Substitutions in a nanobody modelled against a DUF1330 protein

The target is a DUF1330 domain-containing protein from Sphingomonadaceae, possibly a single domain of it: MAAYLVGAIDVHDAAGYARYRAAAMPLIAALGDVELVSGDDNPLLFEGEAPANHLFILKFPSLDRARAFMESEDYGRCIPIRHASAHTRYIMAMRGPDEP

The starting nanobody, numbered sequentially along its chain, was: QVQLVESGGGLVQAGGSLRLSCAASGSITRVIYMGWYRQAPGKQRELVAAILPSGSTAYADSVKGRFTISRDNAKNTVYLQMNSLKPGDTAVYYCNLYQRRGDRNVDYWGQGTQVTVSS

Folding the sequences together gives this model.
């Protein structure tokens, strides 16, 4: 059952956040089976309050795989870089539908 | 739980130096990083420096080359050496421990120590 890692992040230092992406994206690419579904710096708001100024969705093959990545030492090295450049509203994983 | 105790703040003239210390105690298990944040009046709290268990460090651009984070490997104590201080460094400095606890990552904060840099 696929899992979707959903992030809402208020970026306040674009150059610093670019350094975070440069550190994190190769780790994601090395997994081979994780897809960047979308990343958007200016999502269109139809109703309610925007959760952040940057949203992203990553598709993992399972919740366990998303957890393993988020808890890995390699990703852990990226976390202070993200925290130095942005305020993380949330990063959470949600299960996708598991239909035939 | 986790307790963080800061020390070393104070009043200093521009160009001067201060060294902050933070001792962590309690349930310290899966540390992701320890570090220092600061908050000036009317501004959001921002990361100043972080150090990972591996010894890797990260710094805000505004303090690179002037501030050095270090840790005592025998204790859960981190230090922030602040050199070439500027009035813009005036803020409350908070020690932070970021660790994995169960199914989520959790921040722990000290009480804060005031650093005031006079011109």

All structures and binding outcomes here were computed, and none was measured in an experiment.

Mutant 1. The substitution R100→T, in the binder's CDR3, made the modelled interaction much weaker than in the starting design, which served as the parent sequence. R100 had rested against the target's E71 and formed a salt bridge with it. Threonine is short and uncharged, and the mutant could not be placed reliably on the target. Losing the arginine's reach and charge was the likely cause.

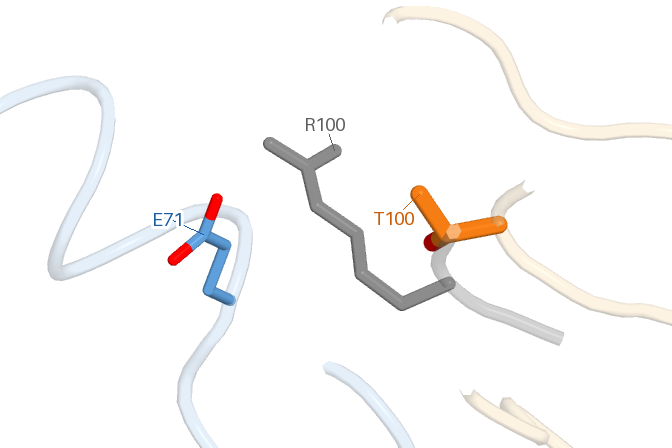
R100→T near the target's E71, with the old side chain in gray, the new one in orange and target residues in blue. These views use one predicted model apiece and draw its polar contacts as dashes; the discussion ignores those that don't recur across predictions.

Mutant 2. Together, A50→H and L52→R in CDR2 were predicted to diminish binding sharply. In the parent, A50 sat against the target's P80, and L52 against its R77 and P80. The mutant had no dependable binding arrangement. Histidine may have crowded the proline, or the new arginine may have been repelled by R77, but the two effects could not be separated.

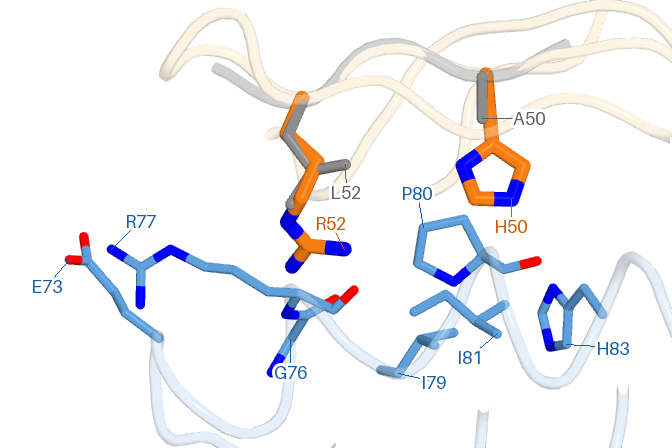
A50→H and L52→R overlaid on the parent's pose, with target residues including R77 and P80.

Mutant 3. Y33→T, in CDR1, came out far behind in the prediction. The tyrosine had lain against P80 and H83 on a target helix and made a hydrogen bond to H83. With threonine, the position of the nanobody became uncertain. Threonine also has a hydroxyl, but carries it close to the backbone, so it probably could not replace a ring that offered both a broad surface and a distant polar tip.

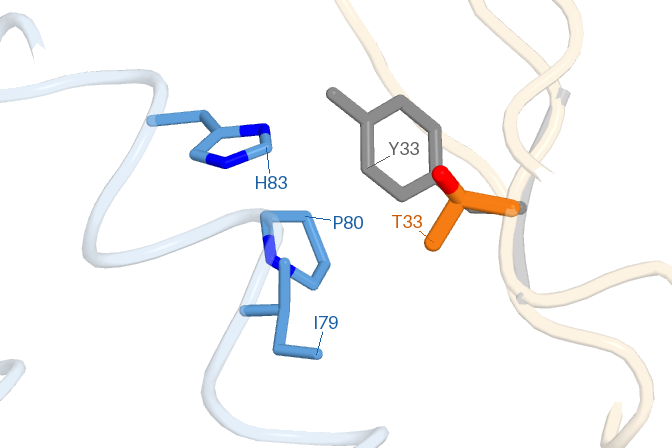
Y33→T overlaid on the parent's pose, beside the target's I79, P80 and H83.

Mutant 4. A larger ring at the same CDR1 position, Y33→W, was strongly disfavored by the calculation. No reliable complex emerged to show whether tryptophan could keep the contacts with the target's P80 and H83. Its ring is wider and its hydrogen-bond donor sits elsewhere, which suggested that being aromatic was not enough to fit this site.

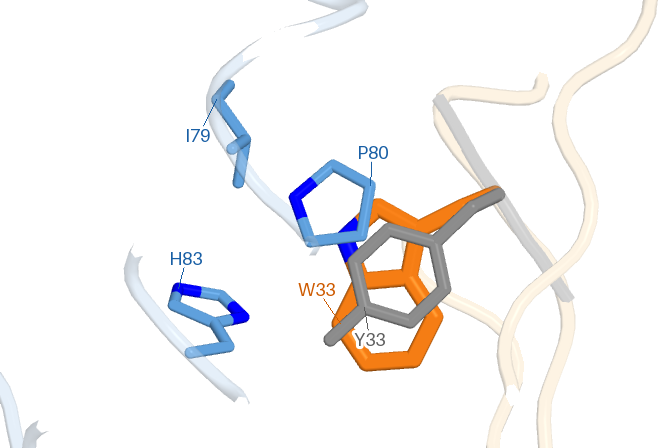
Y33→W overlaid on the parent's pose, beside the target's I79, P80 and H83.

Mutant 5. With Y33→Q in CDR1 and L52→V in CDR2, the modelled interaction got far weaker. Both original residues had touched the target's P80, with Y33 also engaging H83 and L52 also engaging R77. Glutamine can form hydrogen bonds but has no ring, and valine is shorter than leucine. The mutant's placement was unresolved, and neither substitution could be blamed alone.

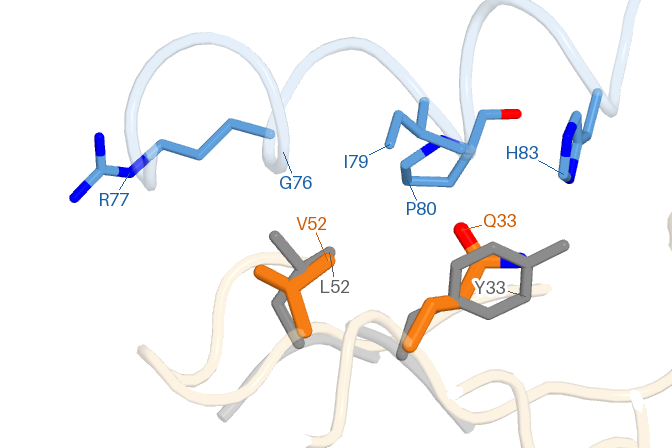
Y33→Q and L52→V overlaid on the parent's pose, with target residues including R77, P80 and H83.

Mutant 6. The CDR2 substitution A58→G was predicted to diminish binding greatly. A58 had only grazed the target's P80, yet without its methyl group the nanobody had no trustworthy position on the target. So light a contact hardly explained so large an effect. Glycine may also have loosened the local backbone.

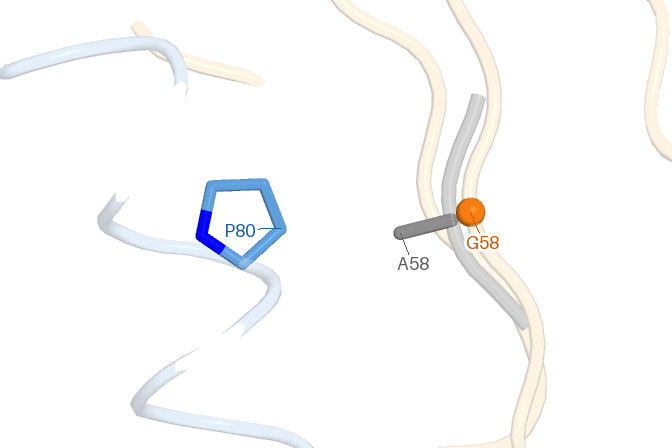
A58→G overlaid on the parent's pose, next to the target's P80.

Mutant 7. Pairing I32→V with Y33→T in CDR1 left the design far behind the parent in the prediction, again without a dependable complex. I32 had only brushed the target's G76 and I79, whereas Y33 had engaged P80 and H83. Since Y33→T alone had already caused a large drop, this mutant revealed little about the valine.

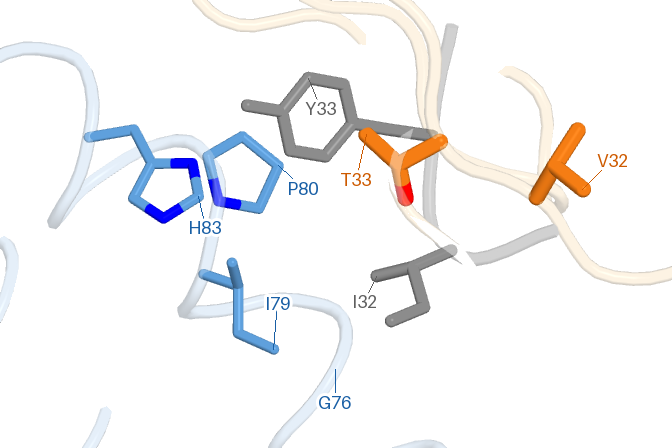
I32→V and Y33→T with the target's G76, I79, P80 and H83.

Mutant 8. The combination of I28→L in CDR1 and S56→D in CDR2 was predicted to boost binding. Position 28 made no consistent contact with the target before or after. S56 had made none either, but the aspartate formed a salt bridge with the target's R77, giving that positive side chain a negative partner. This was the more plausible source of the gain, although the substitutions were not tested separately. Both were carried forward in the new parent sequence.

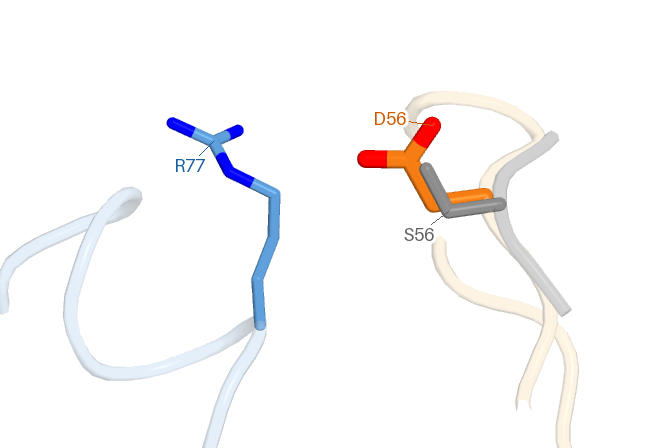
S56→D beside the target's R77.

Mutant 9. D56→W, in CDR2, made the modelled interaction weaker. Tryptophan lay against the target's R77 but could not keep the salt bridge. Neighboring contacts shifted too: the binder's L52 gained contact with G76, and its S54 formed a hydrogen bond to E73, while its L47 drew away from H83 and its L52 and A58 from P80. The new contacts apparently did not make up for the lost charge pair and the looser fit around the proline.

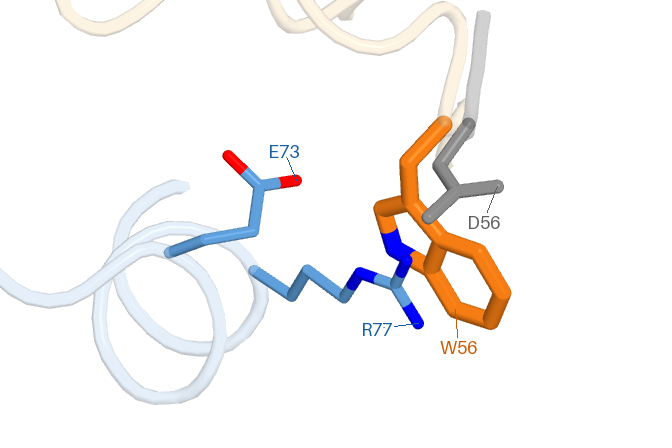
D56→W with the target's E73 and R77.

Mutant 10. The calculation heavily disfavored R30→N with Y33→E, both in CDR1. R30 had formed a salt bridge with the target's E71, which neutral asparagine cannot do. Glutamate put a negative charge in place of the ring that had covered the target's P80 and H83. No reliable arrangement was found, and the share of the loss due to R30→N remained unknown.

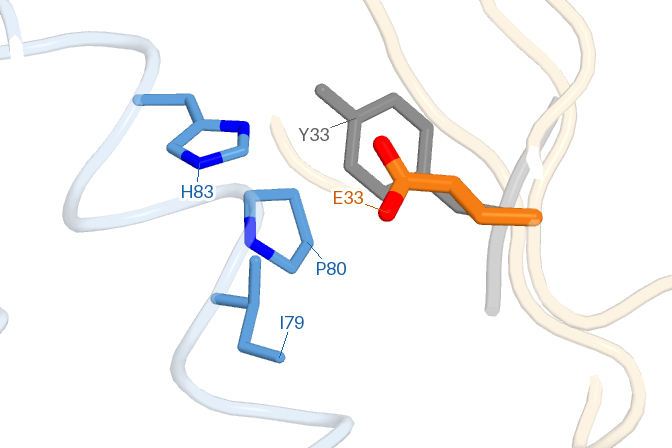
Y33→E overlaid on the parent's pose, beside the target's I79, P80 and H83.

Mutant 11. Y33→L, in CDR1, was predicted to cut binding severely, and left the nanobody's placement in doubt. Leucine is hydrophobic, but it is not flat and cannot reproduce tyrosine's hydrogen bond to the target's H83. Along with the threonine and tryptophan results, this suggested that the site beside P80 and H83 depended on tyrosine's particular combination of shape and polarity.

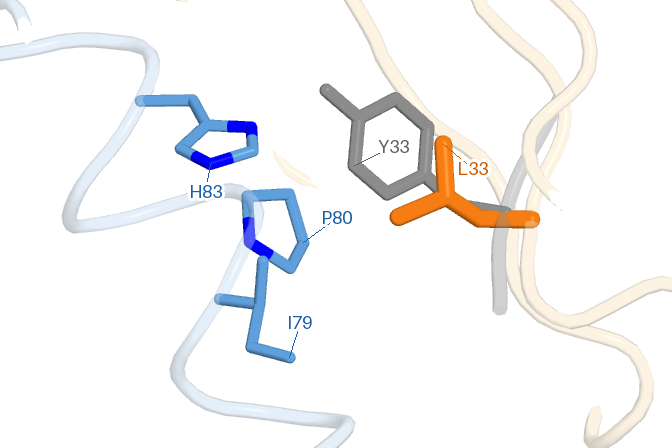
Y33→L overlaid on the parent's pose, beside the target's I79, P80 and H83.

Mutant 12. Introducing L52→F in CDR2 and R100→Y in CDR3 made the modelled interaction much weaker. L52 had fitted against the target's R77 and P80, and R100 had paired with its E71. The aromatic replacements yielded no dependable complex. Removing the charge at position 100 may have been enough, as mutant 1 suggested, so phenylalanine at 52 could not be judged on its own.

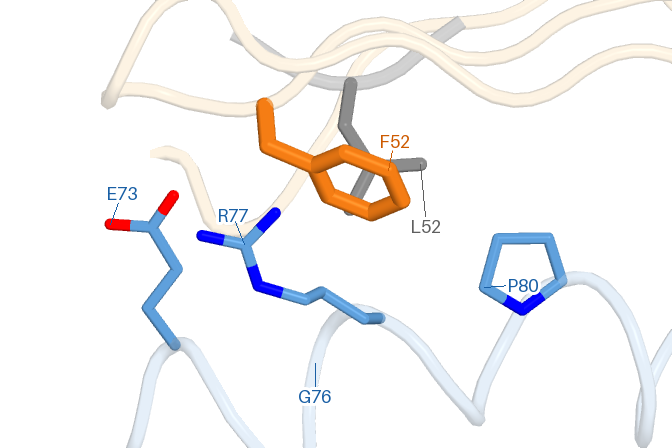
L52→F with the target's E73, G76, R77 and P80.

Mutant 13. D56→S in CDR2, combined with D103→P in CDR3, came out behind in the prediction. The restored serine touched the target's R77 but formed no salt bridge. Position 103 had no lasting target contact as either residue. The result was consistent with a benefit from negative charge at position 56, although the proline could also have altered the CDR3 loop.

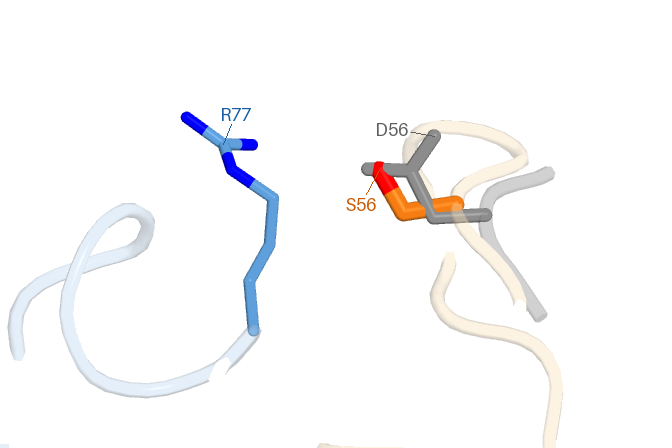
D56→S beside the target's R77.

Mutant 14. With A58→Y in CDR2, the modelled interaction got stronger. Where alanine had reached only the target's P80, tyrosine spread across P80, I81 and A84, a nonpolar patch on the helix that suits a broad ring. The binder's Y33 also gained contact with I79, and its D61 was no longer close to the target's like-charged D13. In exchange, the binder's L47 lost contact with H83 and its L52 with P80. The wider nonpolar coverage probably outweighed those losses, and this mutant became the parent sequence.

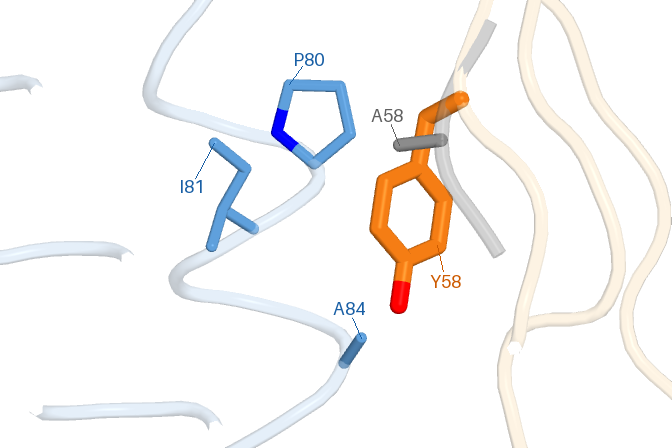
A58→Y with the target's P80, I81 and A84.

Mutant 15. I32→L in CDR1 plus R100→Q in CDR3 fell far behind the new parent in the prediction. I32 had made only glancing contact with the target's I79, while R100 had formed a salt bridge with E71. Glutamine is fairly long and polar but has no charge, and the mutant could not be positioned reliably. The lost salt bridge was the likelier cause, though a contribution from I32→L could not be excluded.

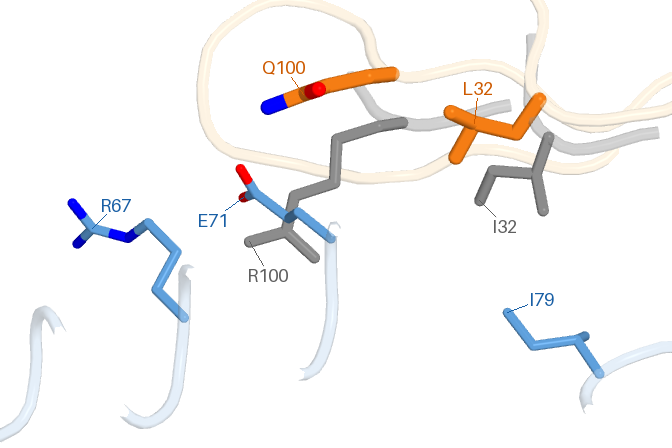
I32→L and R100→Q overlaid on the parent's pose, with the target's R67, E71 and I79.

Mutant 16. S54→K, in CDR2, left predicted binding about the same. Serine had no consistent partner on the target, whereas lysine reached E73, lay against it and formed a salt bridge. The contacts did not explain why this brought no gain, but the cost of ordering a flexible lysine and stripping water from both charges may have offset it. The parent sequence was kept.

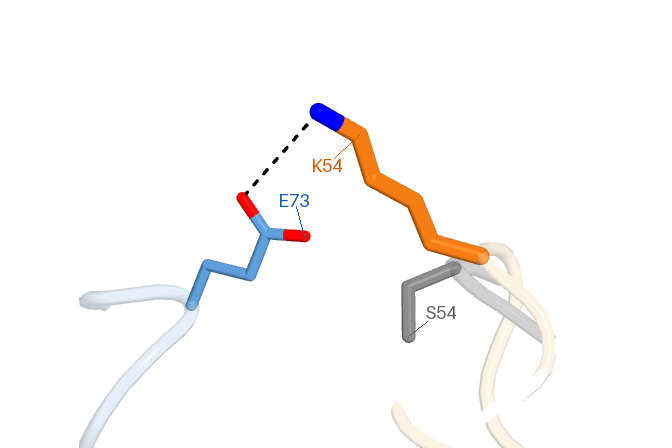
S54→K beside the target's E73.

Mutant 17. The pair S54→A in CDR2 and D103→V in CDR3 came out roughly level in the prediction. Neither original residue had made steady contact with the target. Alanine added none, valine just skimmed the target's R67, and the binder's Y33 lost its contact with I79. Both positions appeared peripheral enough to tolerate these changes, and neither substitution was carried forward.

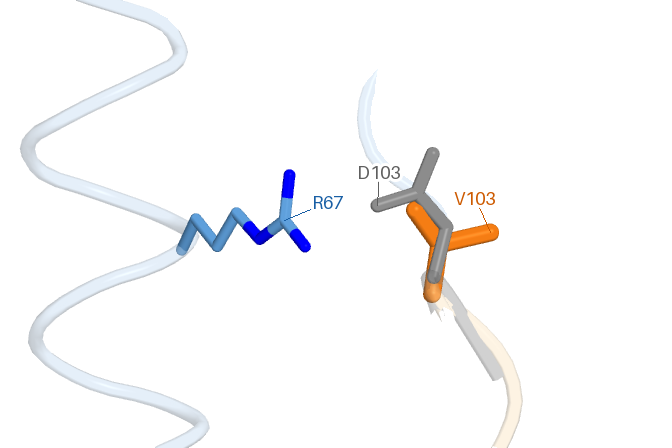
D103→V beside the target's R67.

Mutant 18. Y33→K in CDR1 with D56→E in CDR2 was strongly disfavored by the calculation. Lysine still touched and hydrogen-bonded to the target's H83, but it lost the tyrosine's contacts with I79 and P80. Glutamate kept the salt bridge to the target's R77 and lay along that side chain, and the binder's L52 regained contact with P80. Since the polar links survived, the missing ring was the likelier cause, although the effect of D56→E was not isolated.

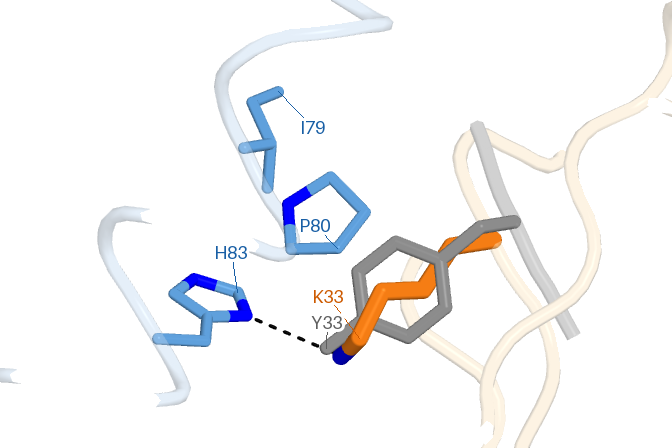
Y33→K with the target's I79, P80 and H83.

Mutant 19. Y33→V, in CDR1, was predicted to diminish binding drastically. Tyrosine had spanned the target's I79, P80 and H83, and with valine no reliable complex was found. The small, branched side chain probably could not cover that stretch of helix, and it had no group with which to hydrogen-bond to H83.

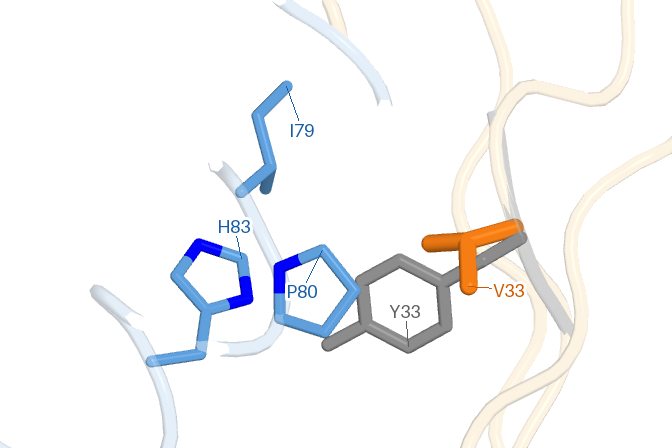
Y33→V overlaid on the parent's pose, beside the target's I79, P80 and H83.

The best design overall was mutant 14, which carried I28→L, S56→D and A58→Y. It came out far ahead of the starting nanobody in the prediction, with a confidently modelled interface. Its sequence was: QVQLVESGGGLVQAGGSLRLSCAASGSLTRVIYMGWYRQAPGKQRELVAAILPSGDTYYADSVKGRFTISRDNAKNTVYLQMNSLKPGDTAVYYCNLYQRRGDRNVDYWGQGTQVTVSS

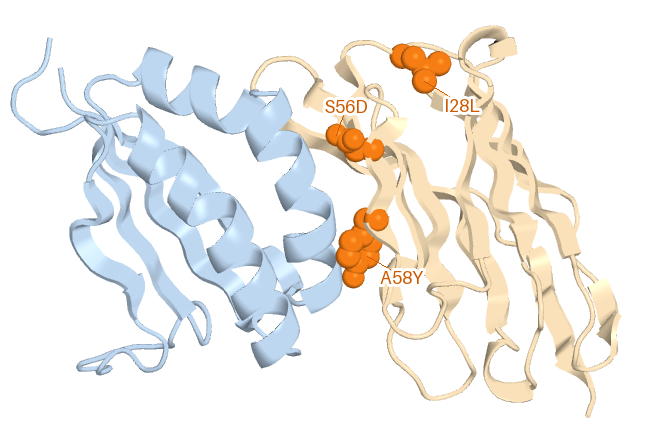
The whole final complex, with the target in pale blue, the binder in pale orange and the side chains that differ from the start as orange spheres.

The predictions favored a binder that covered the target's helical surface from I79 to A84 with rings and nonpolar side chains. Tyrosine at binder position 33 spanned I79, P80 and H83 and hydrogen-bonded to H83, and every mutant that replaced it fell far behind. At position 58, tyrosine across P80, I81 and A84 was preferred to alanine, and glycine was strongly disfavored. The binder's L47, A50, L52 and Y98 completed this surface. Of these, A50 and L52 were changed only alongside other substitutions, and L47 and Y98 were never varied, so their individual needs remained open.

Around that surface, the calculation favored complementary charges. Arginine at binder position 100 and aspartate at 56, facing the target's E71 and R77, had the best support. The binder's R30 also paired with E71 and its D61 with R19, though neither was tested alone. An added salt bridge from position 54 to E73 brought no predicted gain. The changes to avoid, by these predictions, were replacing Y33, removing the side chain at 58, and giving up the charge at 100 or 56.